# Designing a minibinder against GTP pyrophosphokinase

Target, GTP pyrophosphokinase: MMIYTPITKLALNTAYKAHEGQLDRSGLPYIFHPYHVAEQMKDETTCAIALLHDVVEDTDMTLEELEKLFPPAVTEGVRLMTHDNSTDYFDYVRRIKGTVAEPVKRADIAHNSDLSRMDTVTEKDLLRIEKYKKALRILDGEE

Starting binder: MMSEEEKAEVLSILFVAAAEEGKKRGLSEEEVARKIERFMAQEPSVKGGYKPILLNALKSVFRRR

Folding the sequences together gives this model.
């Protein structure tokens, strides 16, 4: 189970509402993905970042709205996790290395790379996994 | 450490969400259960302890009990 505090409870409910109606690739409500990532976290701050990490990227909710609800350490982690499509994906990953968001990104990549979650694996899924392998090498300092 | 009530609150949110979305999309109760069980197999800290909560969520959405 995830670390459960007033802050992480608020994060779970915020992410649940923001992602309502969205599905992950396994056909479960999208909230299942942030929940899984949050379970891997070892402290309150990274747990809250994990729950919220796709809210700004994938919903209408803004970072400014999150800043009204959560401490700066949490919202900075969410900012770091939010990928702007104008930025090269691997440069985005390099900015996360060594930050509060790094453990969240590692668990995020691990969950997205887990083929056992899928009934059918496509060629597109395999290409995405190769991208994620490179991302992990960057986080490991192997380039 | 989470109390049993807190565990039930968190898991109920997830399982009711999955049941409602699955039913809306035409999945059977059994299909939704299978997807949730596959997900929960990756969550070793909650093995087996979640099943009463899952059954209640499925009943509340698929059966007007």
């Amino acid at each position: 189970m995830m670390i459960y505090t007033p802050i992480t409870k608020l994060a779970l409910n915020t992410a649940y509402k923001a992602h309502e109606g969205q599905l992950d690739r396994s056909g479960l409500p999208y909230i299942f993905h942030p929940y899984h990532v949050a379970e891997q976290m070892k402290d309150e701050t990274t747990c809250a970042i994990a729950l919220l990490h796709d809210v700004v990227e994938d919903t209408d909710m803004t970072l400014e709205e999150l800043e009204k609800l959560f401490p700066p350490a949490v919202t900075e982690g969410v900012r770091l996790m939010t990928h702007d499509n104008s930025t090269d994906y691997f440069d985005y990953v390099r900015r996360i290395k060594g930050t509060v968001a790094e453990p969240v990104k590692r668990a995020d990549i691990a969950h997205n790379s887990d083929l056992s979650r899928m009934d059918t694996v496509t060629e597109k899924d395999l290409l995405r996994i190769e991208k994620y392998k490179k991302a992990l090498r960057i986080l490991d300092g192997e380039e | 450490m989470m109390s049993e009530e807190e565990k039930a609150e968190v898991l109920s949110i997830l399982f009711v969400a999955a049941a409602e979305e699955g039913k809306k999309r035409g999945l059977s109760e059994e299909e939704v259960a299978r997807k949730i069980e596959r997900f929960m197999a990756q969550e070793p800290s909650v093995k087996g302890g979640y099943k009463p909560i899952l059954l209640n969520a499925l009943k509340s959405v698929f059966r007007r009990r």

All structures and outcomes here are computed, with each verdict resting on a predicted interface's score rather than on an experiment.

## The two helices and the N-terminus

Q: What does L14F do in the binder's first helix?

A: It underperforms the starting design, the initial baseline, by a wide margin in silico. Leu14 sits against the target's hydrophobic Ile31, Phe32 and Tyr35. The variant cannot be placed reliably, so contacts do not reveal why the ring fares badly here.

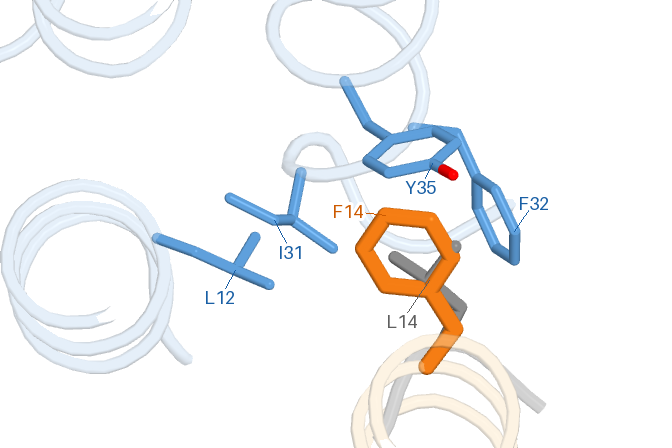
L14F beside target Leu12, Ile31, Phe32 and Tyr35, with the old side chain gray, the new one orange and target residues blue. These views use one predicted model apiece and draw its polar contacts as dashes; the text goes by what most predictions agree on, which may be fewer bonds.

Q: How does Q42I fare in the second helix?

A: It is inferior by the score. Gln42 only grazes target Asp114, Ser116 and Arg117, and the variant's docking is uncertain. A hydrophobic side chain may suit this polar edge less well than an amide.

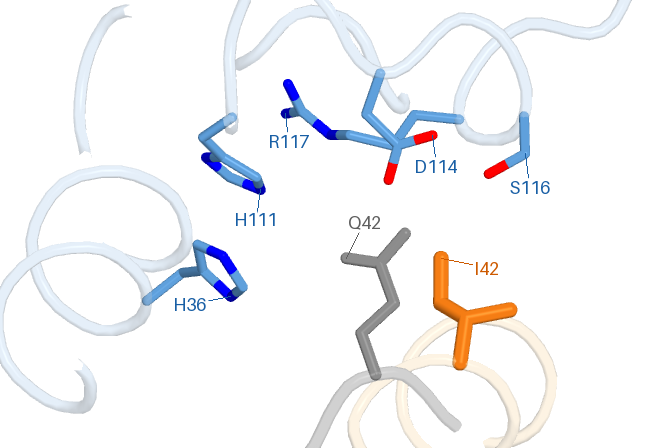
Q42I near target His36, His111, Asp114, Ser116 and Arg117.

Q: What follows from A18S in the first helix?

A: The result is a far poorer predicted binder. Ala18 rests against target Pro29 and Phe32, whereas the serine variant finds no dependable placement. Burying a hydroxyl against these nonpolar rings is probably costly.

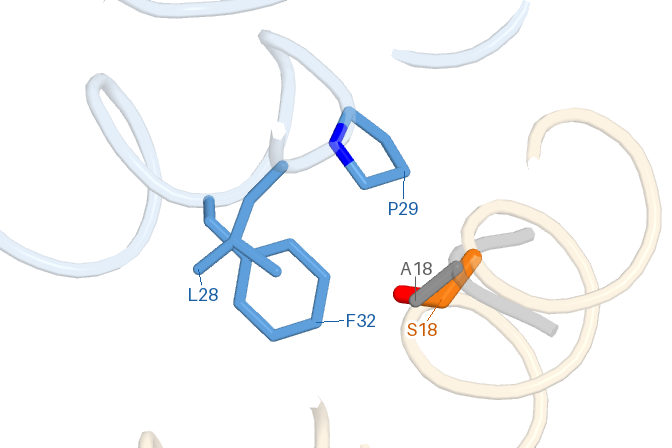
A18S with target Leu28, Pro29 and Phe32.

Q: What does M2S do at the binder's N-terminus?

A: It outperforms the baseline in silico and is carried forward. Binder Met2 lay against target Met1 and Tyr4, while Ser2 has no lasting partner. Binder Val10 and Leu11 also leave target Met1, and Ala17 leaves target Pro29. These losses do not explain the gain, though serine may help cap the helix that follows it.

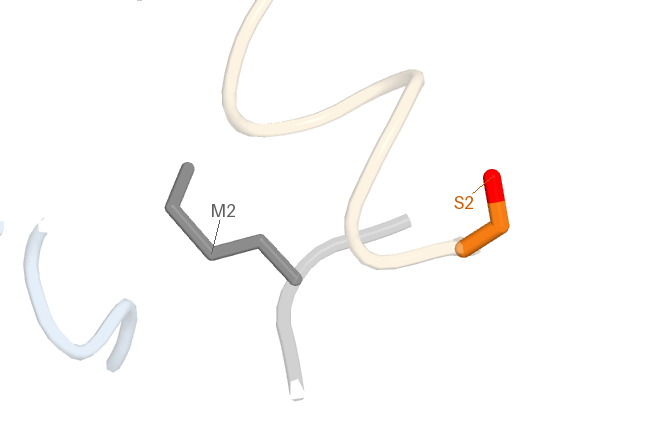
M2S, with the old binder overlaid on the new pose and no target residue near enough to draw.

## Along the first helix

Q: How does the charge reversal E21K compare with the baseline?

A: It is far inferior by the score. Glu21 leans on target Leu23, and the lysine variant has no trustworthy pose. No salt bridge to the target is at stake, so the contacts leave the drop unexplained.

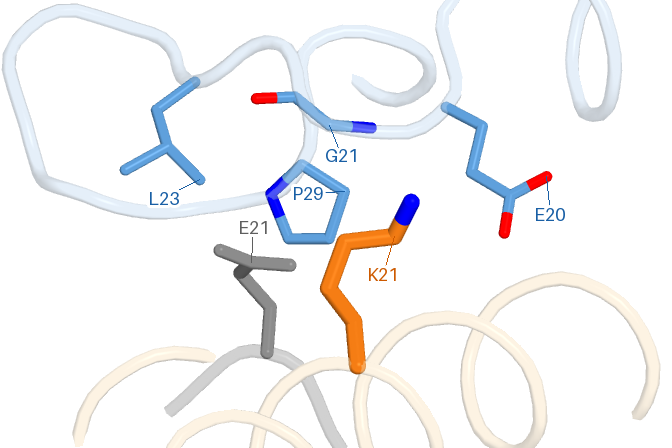
E21K near target Glu20, Gly21, Leu23 and Pro29.

Q: What happens with L11P?

A: It underperforms heavily in silico. Leu11 merely brushes target Tyr35, yet the variant cannot be docked with confidence. Proline lacks the backbone hydrogen that a helix needs for hydrogen bonding, so it probably distorts this one.

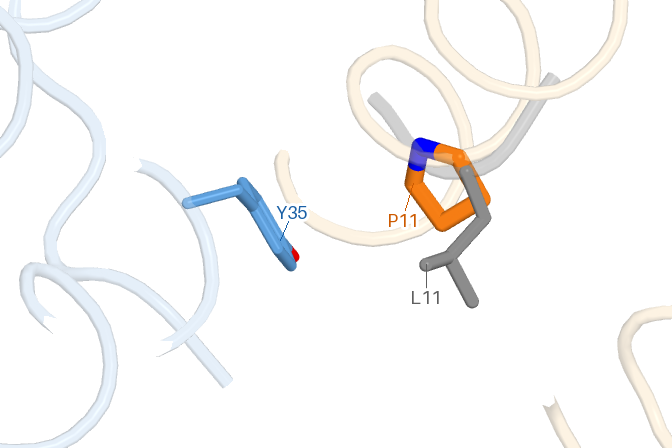
L11P beside target Tyr35.

Q: What is the effect of F15V?

A: This change gives a poorer predicted binder. Phe15 lightly touches target Phe32, while Val15 makes no consistent contact. New contacts appear elsewhere, including binder Val46 with target Tyr35, but binder Phe39 loses target Tyr35 and His36. The ring at position 15 may support the neighbouring packing.

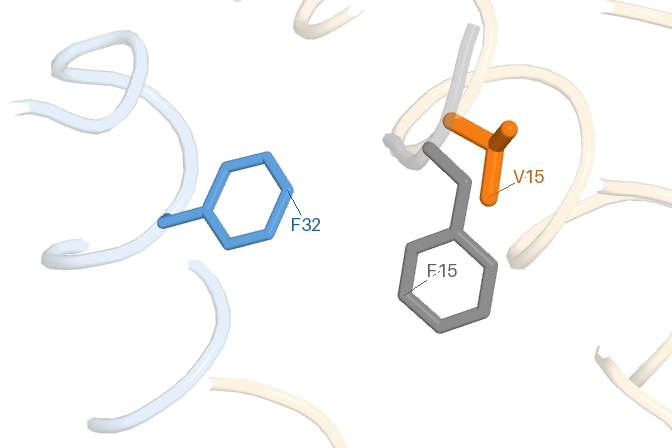
F15V beside target Phe32.

## The central patch and the adjoining loop

Q: How does F39V fare in the second helix?

A: By the score, it is far inferior. Phe39 nestles among target Leu28, Phe32, Tyr35 and His36. The variant yields no reliable complex, plausibly because valine is too short to span that patch.

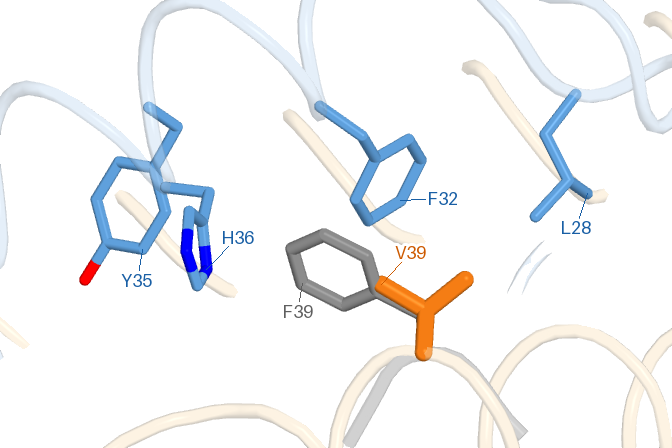
F39V among target Leu28, Phe32, Tyr35 and His36.

Q: What does F39G do at the same position?

A: It makes a much poorer predicted binder. Glycine removes the side chain covering that patch, and the pose becomes uncertain. Lost hydrophobic contact is the likely cause, perhaps compounded by a more flexible helix.

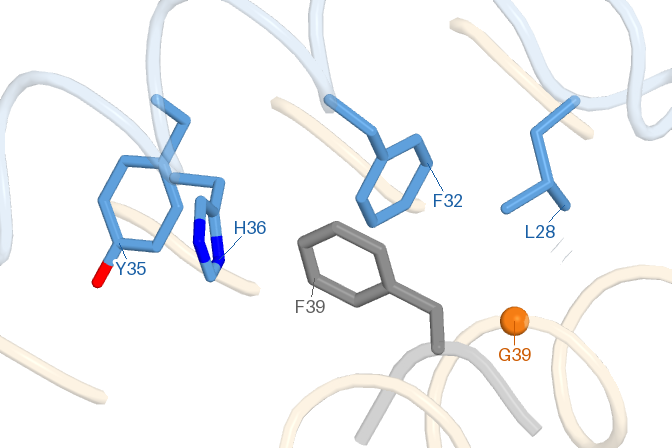
F39G among target Leu28, Phe32, Tyr35 and His36.

Q: What comes of E43T in the loop after the second helix?

A: It performs about the same in silico and is not kept. Glu43 sits close to the target's similarly charged Glu39. Thr43 keeps that contact without the charge and hydrogen-bonds to target His36. Among other shifts, binder Glu6 gains a salt bridge to target Lys9, while Phe39 loses target His36 and Ser45 loses its bond to target Met1. Gains and losses may cancel.

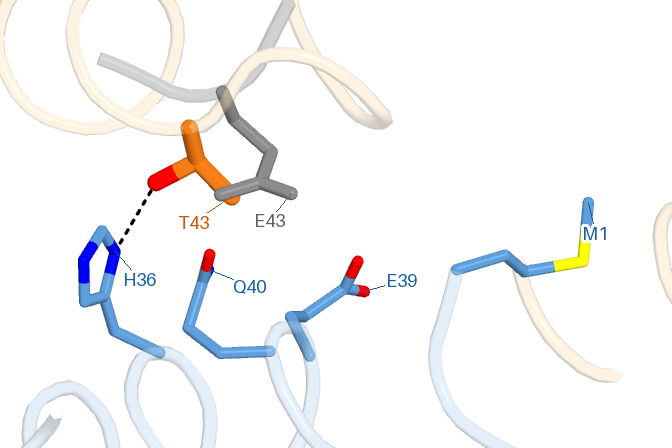
E43T near target Met1, His36, Glu39 and Gln40.

Q: How does A18L fare in the first helix?

A: It greatly underperforms the baseline in silico. Leucine replaces the methyl group facing target Pro29 and Phe32, and no convincing pose emerges. Together with A18S, this suggests a site that needs something both small and nonpolar.

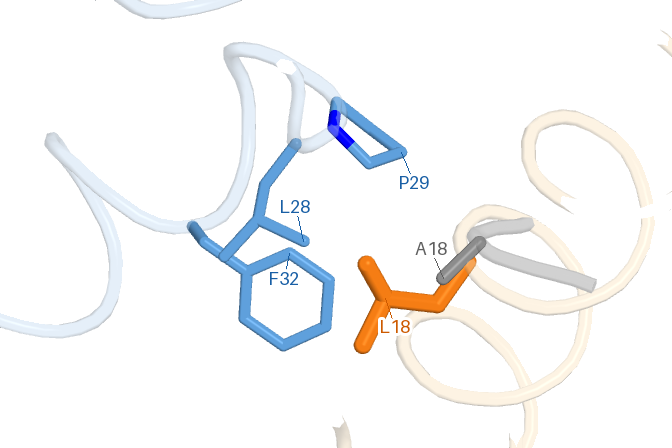
A18L with target Leu28, Pro29 and Phe32.

Q: What does S45I do in the loop?

A: The variant is inferior by the score. Ser45 hydrogen-bonds to the backbone of target Met1, whereas Ile45 lies against target Tyr35. The first helix gains contacts, but binder Lys35 loses target Ser26 and Leu28, and Arg38 loses its salt bridge to target Asp119. The new hydrophobic contact may pull the second helix out of position.

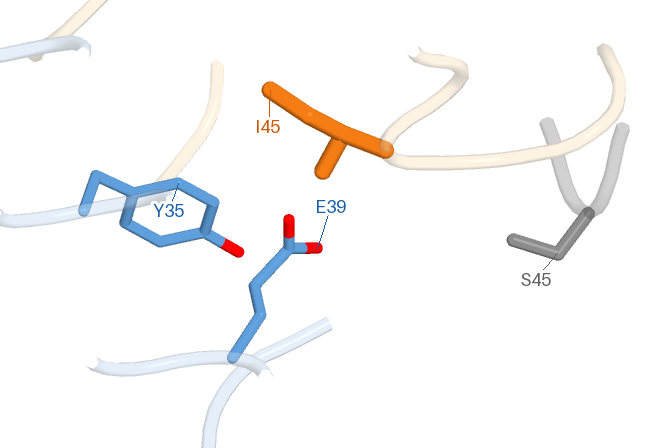
S45I near target Tyr35 and Glu39, with the old binder overlaid on the new pose.

Q: What is the outcome of E43Y?

A: It is a poorer predicted binder. Tyr43 removes the like-charge pairing with target Glu39, still touches that residue, and both contacts and hydrogen-bonds to target His36. Binder Arg38 gains a bond to the backbone of target Ser116, but Ala17 loses target Tyr16 and Ser45 loses target Met1. Since threonine is tolerated, the ring's bulk may be responsible.

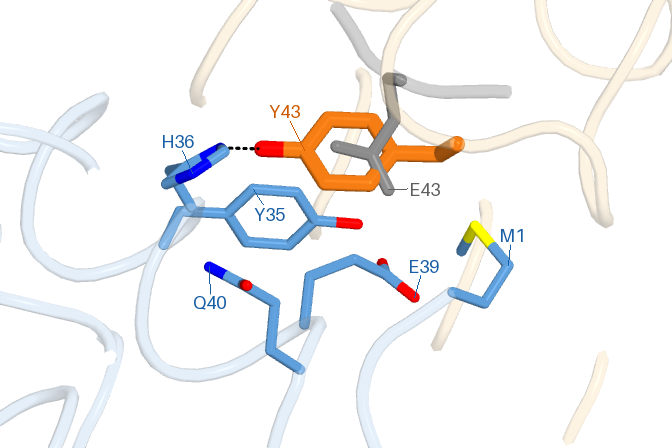
E43Y near target Met1, Tyr35, His36, Glu39 and Gln40.

Q: How does F39W compare with the baseline?

A: It is superior by the score and joins M2S in the baseline. Trp39 retains target Leu28, Phe32 and Tyr35 but gives up His36. Binder Glu6 gains a salt bridge to target Lys9, and Gln42 a hydrogen bond to the backbone of target Ser116, while Lys35 loses target Leu28 and Ser45 loses target Met1. Given the valine and glycine results, this patch appears to favor a broad aromatic surface.

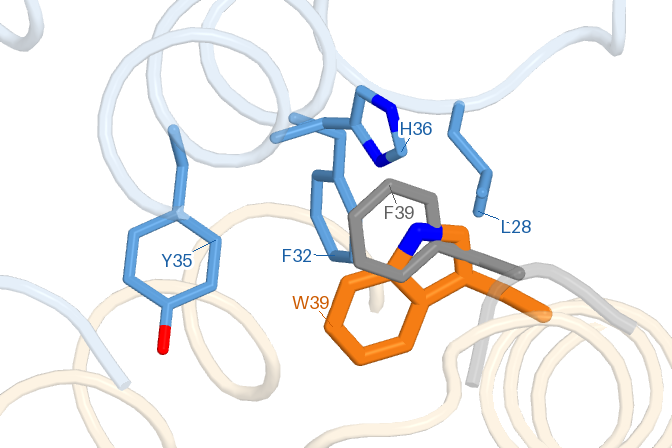
F39W among target Leu28, Phe32, Tyr35 and His36.

Q: What happens with S45V?

A: It underperforms in silico. Ser45 now hydrogen-bonds to target Glu39, which valine can only rest against. Binder Glu9 replaces Glu6 as the partner of target Lys9, and Gln42 loses its bond to target Ser116. Both hydrophobic replacements suggest that the hydroxyl is useful here.

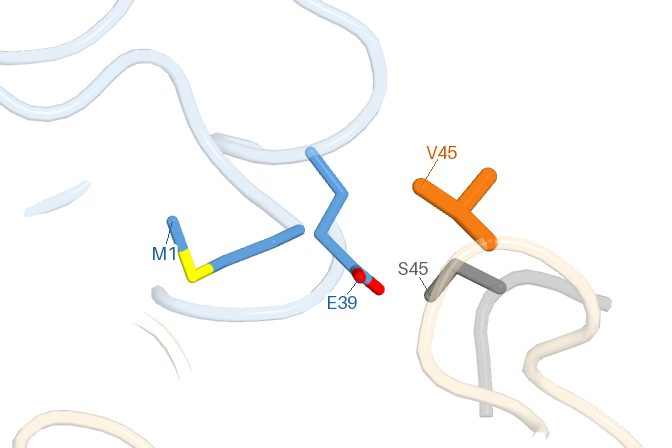
S45V near target Met1 and Glu39.

## The helix faces and the polar edge

Q: What does I36F do in the second helix?

A: It produces a far poorer predicted binder. Ile36 hardly reaches target Leu28, and the variant's placement is unreliable. So slight a contact explains little, but the ring might disturb the binder's own packing.

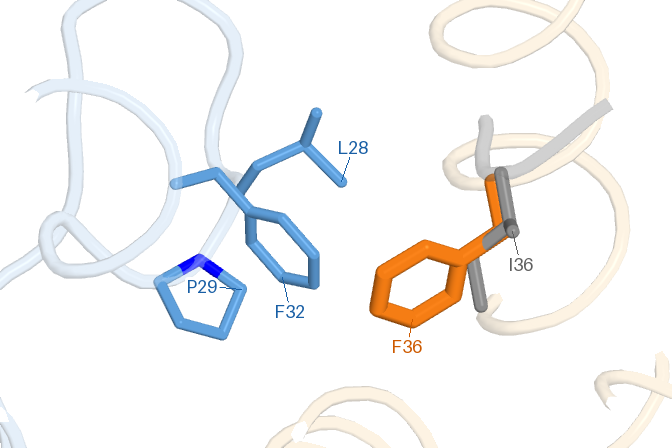
I36F with target Leu28, Pro29 and Phe32.

Q: How does V10L fare in the first helix?

A: The change is inferior by the score. Val10 meets target Tyr4, Leu12 and Tyr35, and leucine trades Leu12 for the target's Met1 and Met2. The salt bridge from binder Glu6 to target Lys9 disappears, Phe15 loses target Phe32, and Trp39 loses target Tyr35. The longer side chain may shift how the helix sits.

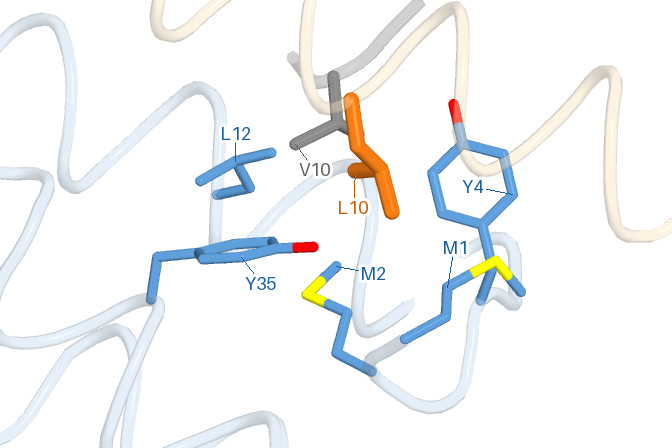
V10L among target Met1, Met2, Tyr4, Leu12 and Tyr35.

Q: What does L14F do on the M2S+F39W baseline?

A: It outperforms that baseline by a wide margin in silico and is kept. Phe14 holds leucine's contacts with target Ile31, Phe32 and Tyr35 and extends to Leu12 and Tyr16, probably filling this hydrophobic surface more fully. Binder Ser3 gains target Tyr4 as Val10 loses it, while Ala18 loses target Phe32 and Trp39 loses target Tyr35.

The same change fares far worse in the first step, so its effect depends on the surrounding sequence. No variant separates whether M2S, F39W or both allow the reversal.

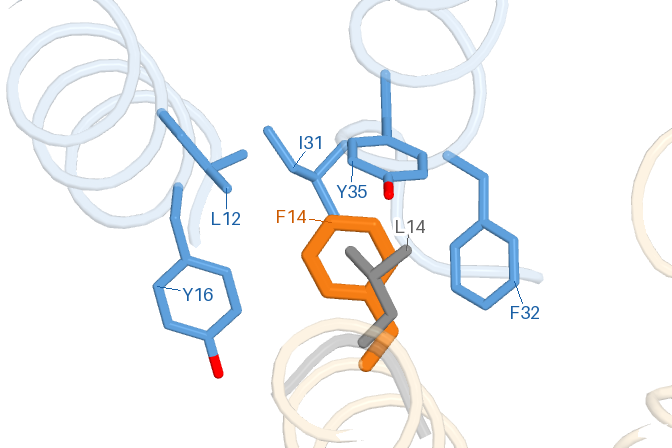
L14F among target Leu12, Tyr16, Ile31, Phe32 and Tyr35.

Q: What comes of Q42V in the second helix?

A: It is about level with the baseline by the score and is not adopted. Gln42 hydrogen-bonds to the backbone of target Ser116, while valine only skims Ser116 and Arg117. That bond appears dispensable, and the earlier Q42I penalty may reflect size or sequence context more than lost polarity.

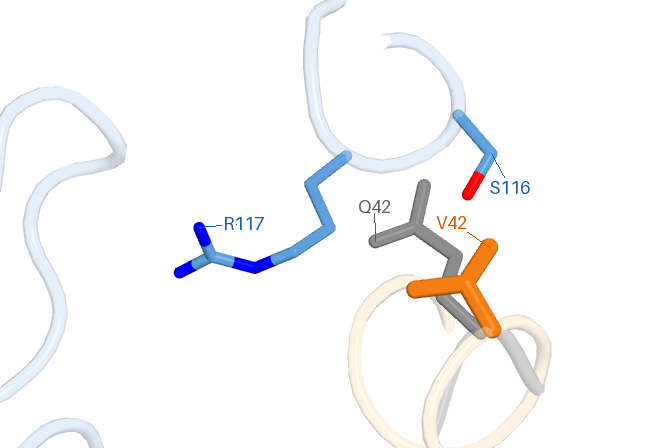
Q42V near target Ser116 and Arg117.

## The interface as a whole

The best design, M2S+L14F+F39W, is a far better predicted binder than the start and has a confidently modelled interface.

Its sequence: MSSEEEKAEVLSIFFVAAAEEGKKRGLSEEEVARKIERWMAQEPSVKGGYKPILLNALKSVFRRR

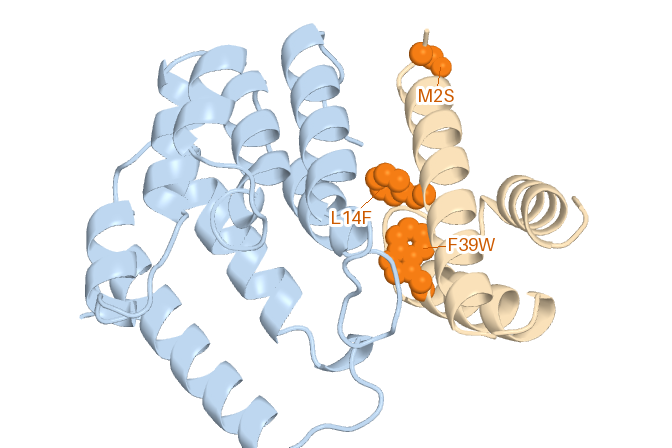
The final complex, with the target pale blue, the binder pale orange and the side chains changed by M2S+L14F+F39W as orange spheres.

The predictions favor an aromatic core centred on target Phe32. Binder Phe14 covers it along with target Leu12, Tyr16, Ile31 and Tyr35, while Trp39 meets it and target Leu28. Phe14 is favored only in the tested background with Trp39 and a small, polar Ser2. Around this core, the preferred binder residues are a compact Val10, an aromatic Phe15, a small nonpolar Ala18 and an aliphatic Ile36.

At the rim, the predictions favor keeping binder Glu21 and a hydrogen-bonding Ser45. Modelled salt bridges join binder Glu6, Lys7 and Arg38 to target Lys9, Glu39 and Asp119, respectively, though no step tests them directly. Binder positions 42 and 43 can tolerate valine and threonine, respectively.

The predictions argue against proline in the first helix, small side chains at binder positions 15 and 39, extra bulk at 10, 18, 36 and 43, a hydroxyl at 18, lysine at 21, and branched hydrophobic residues at 45.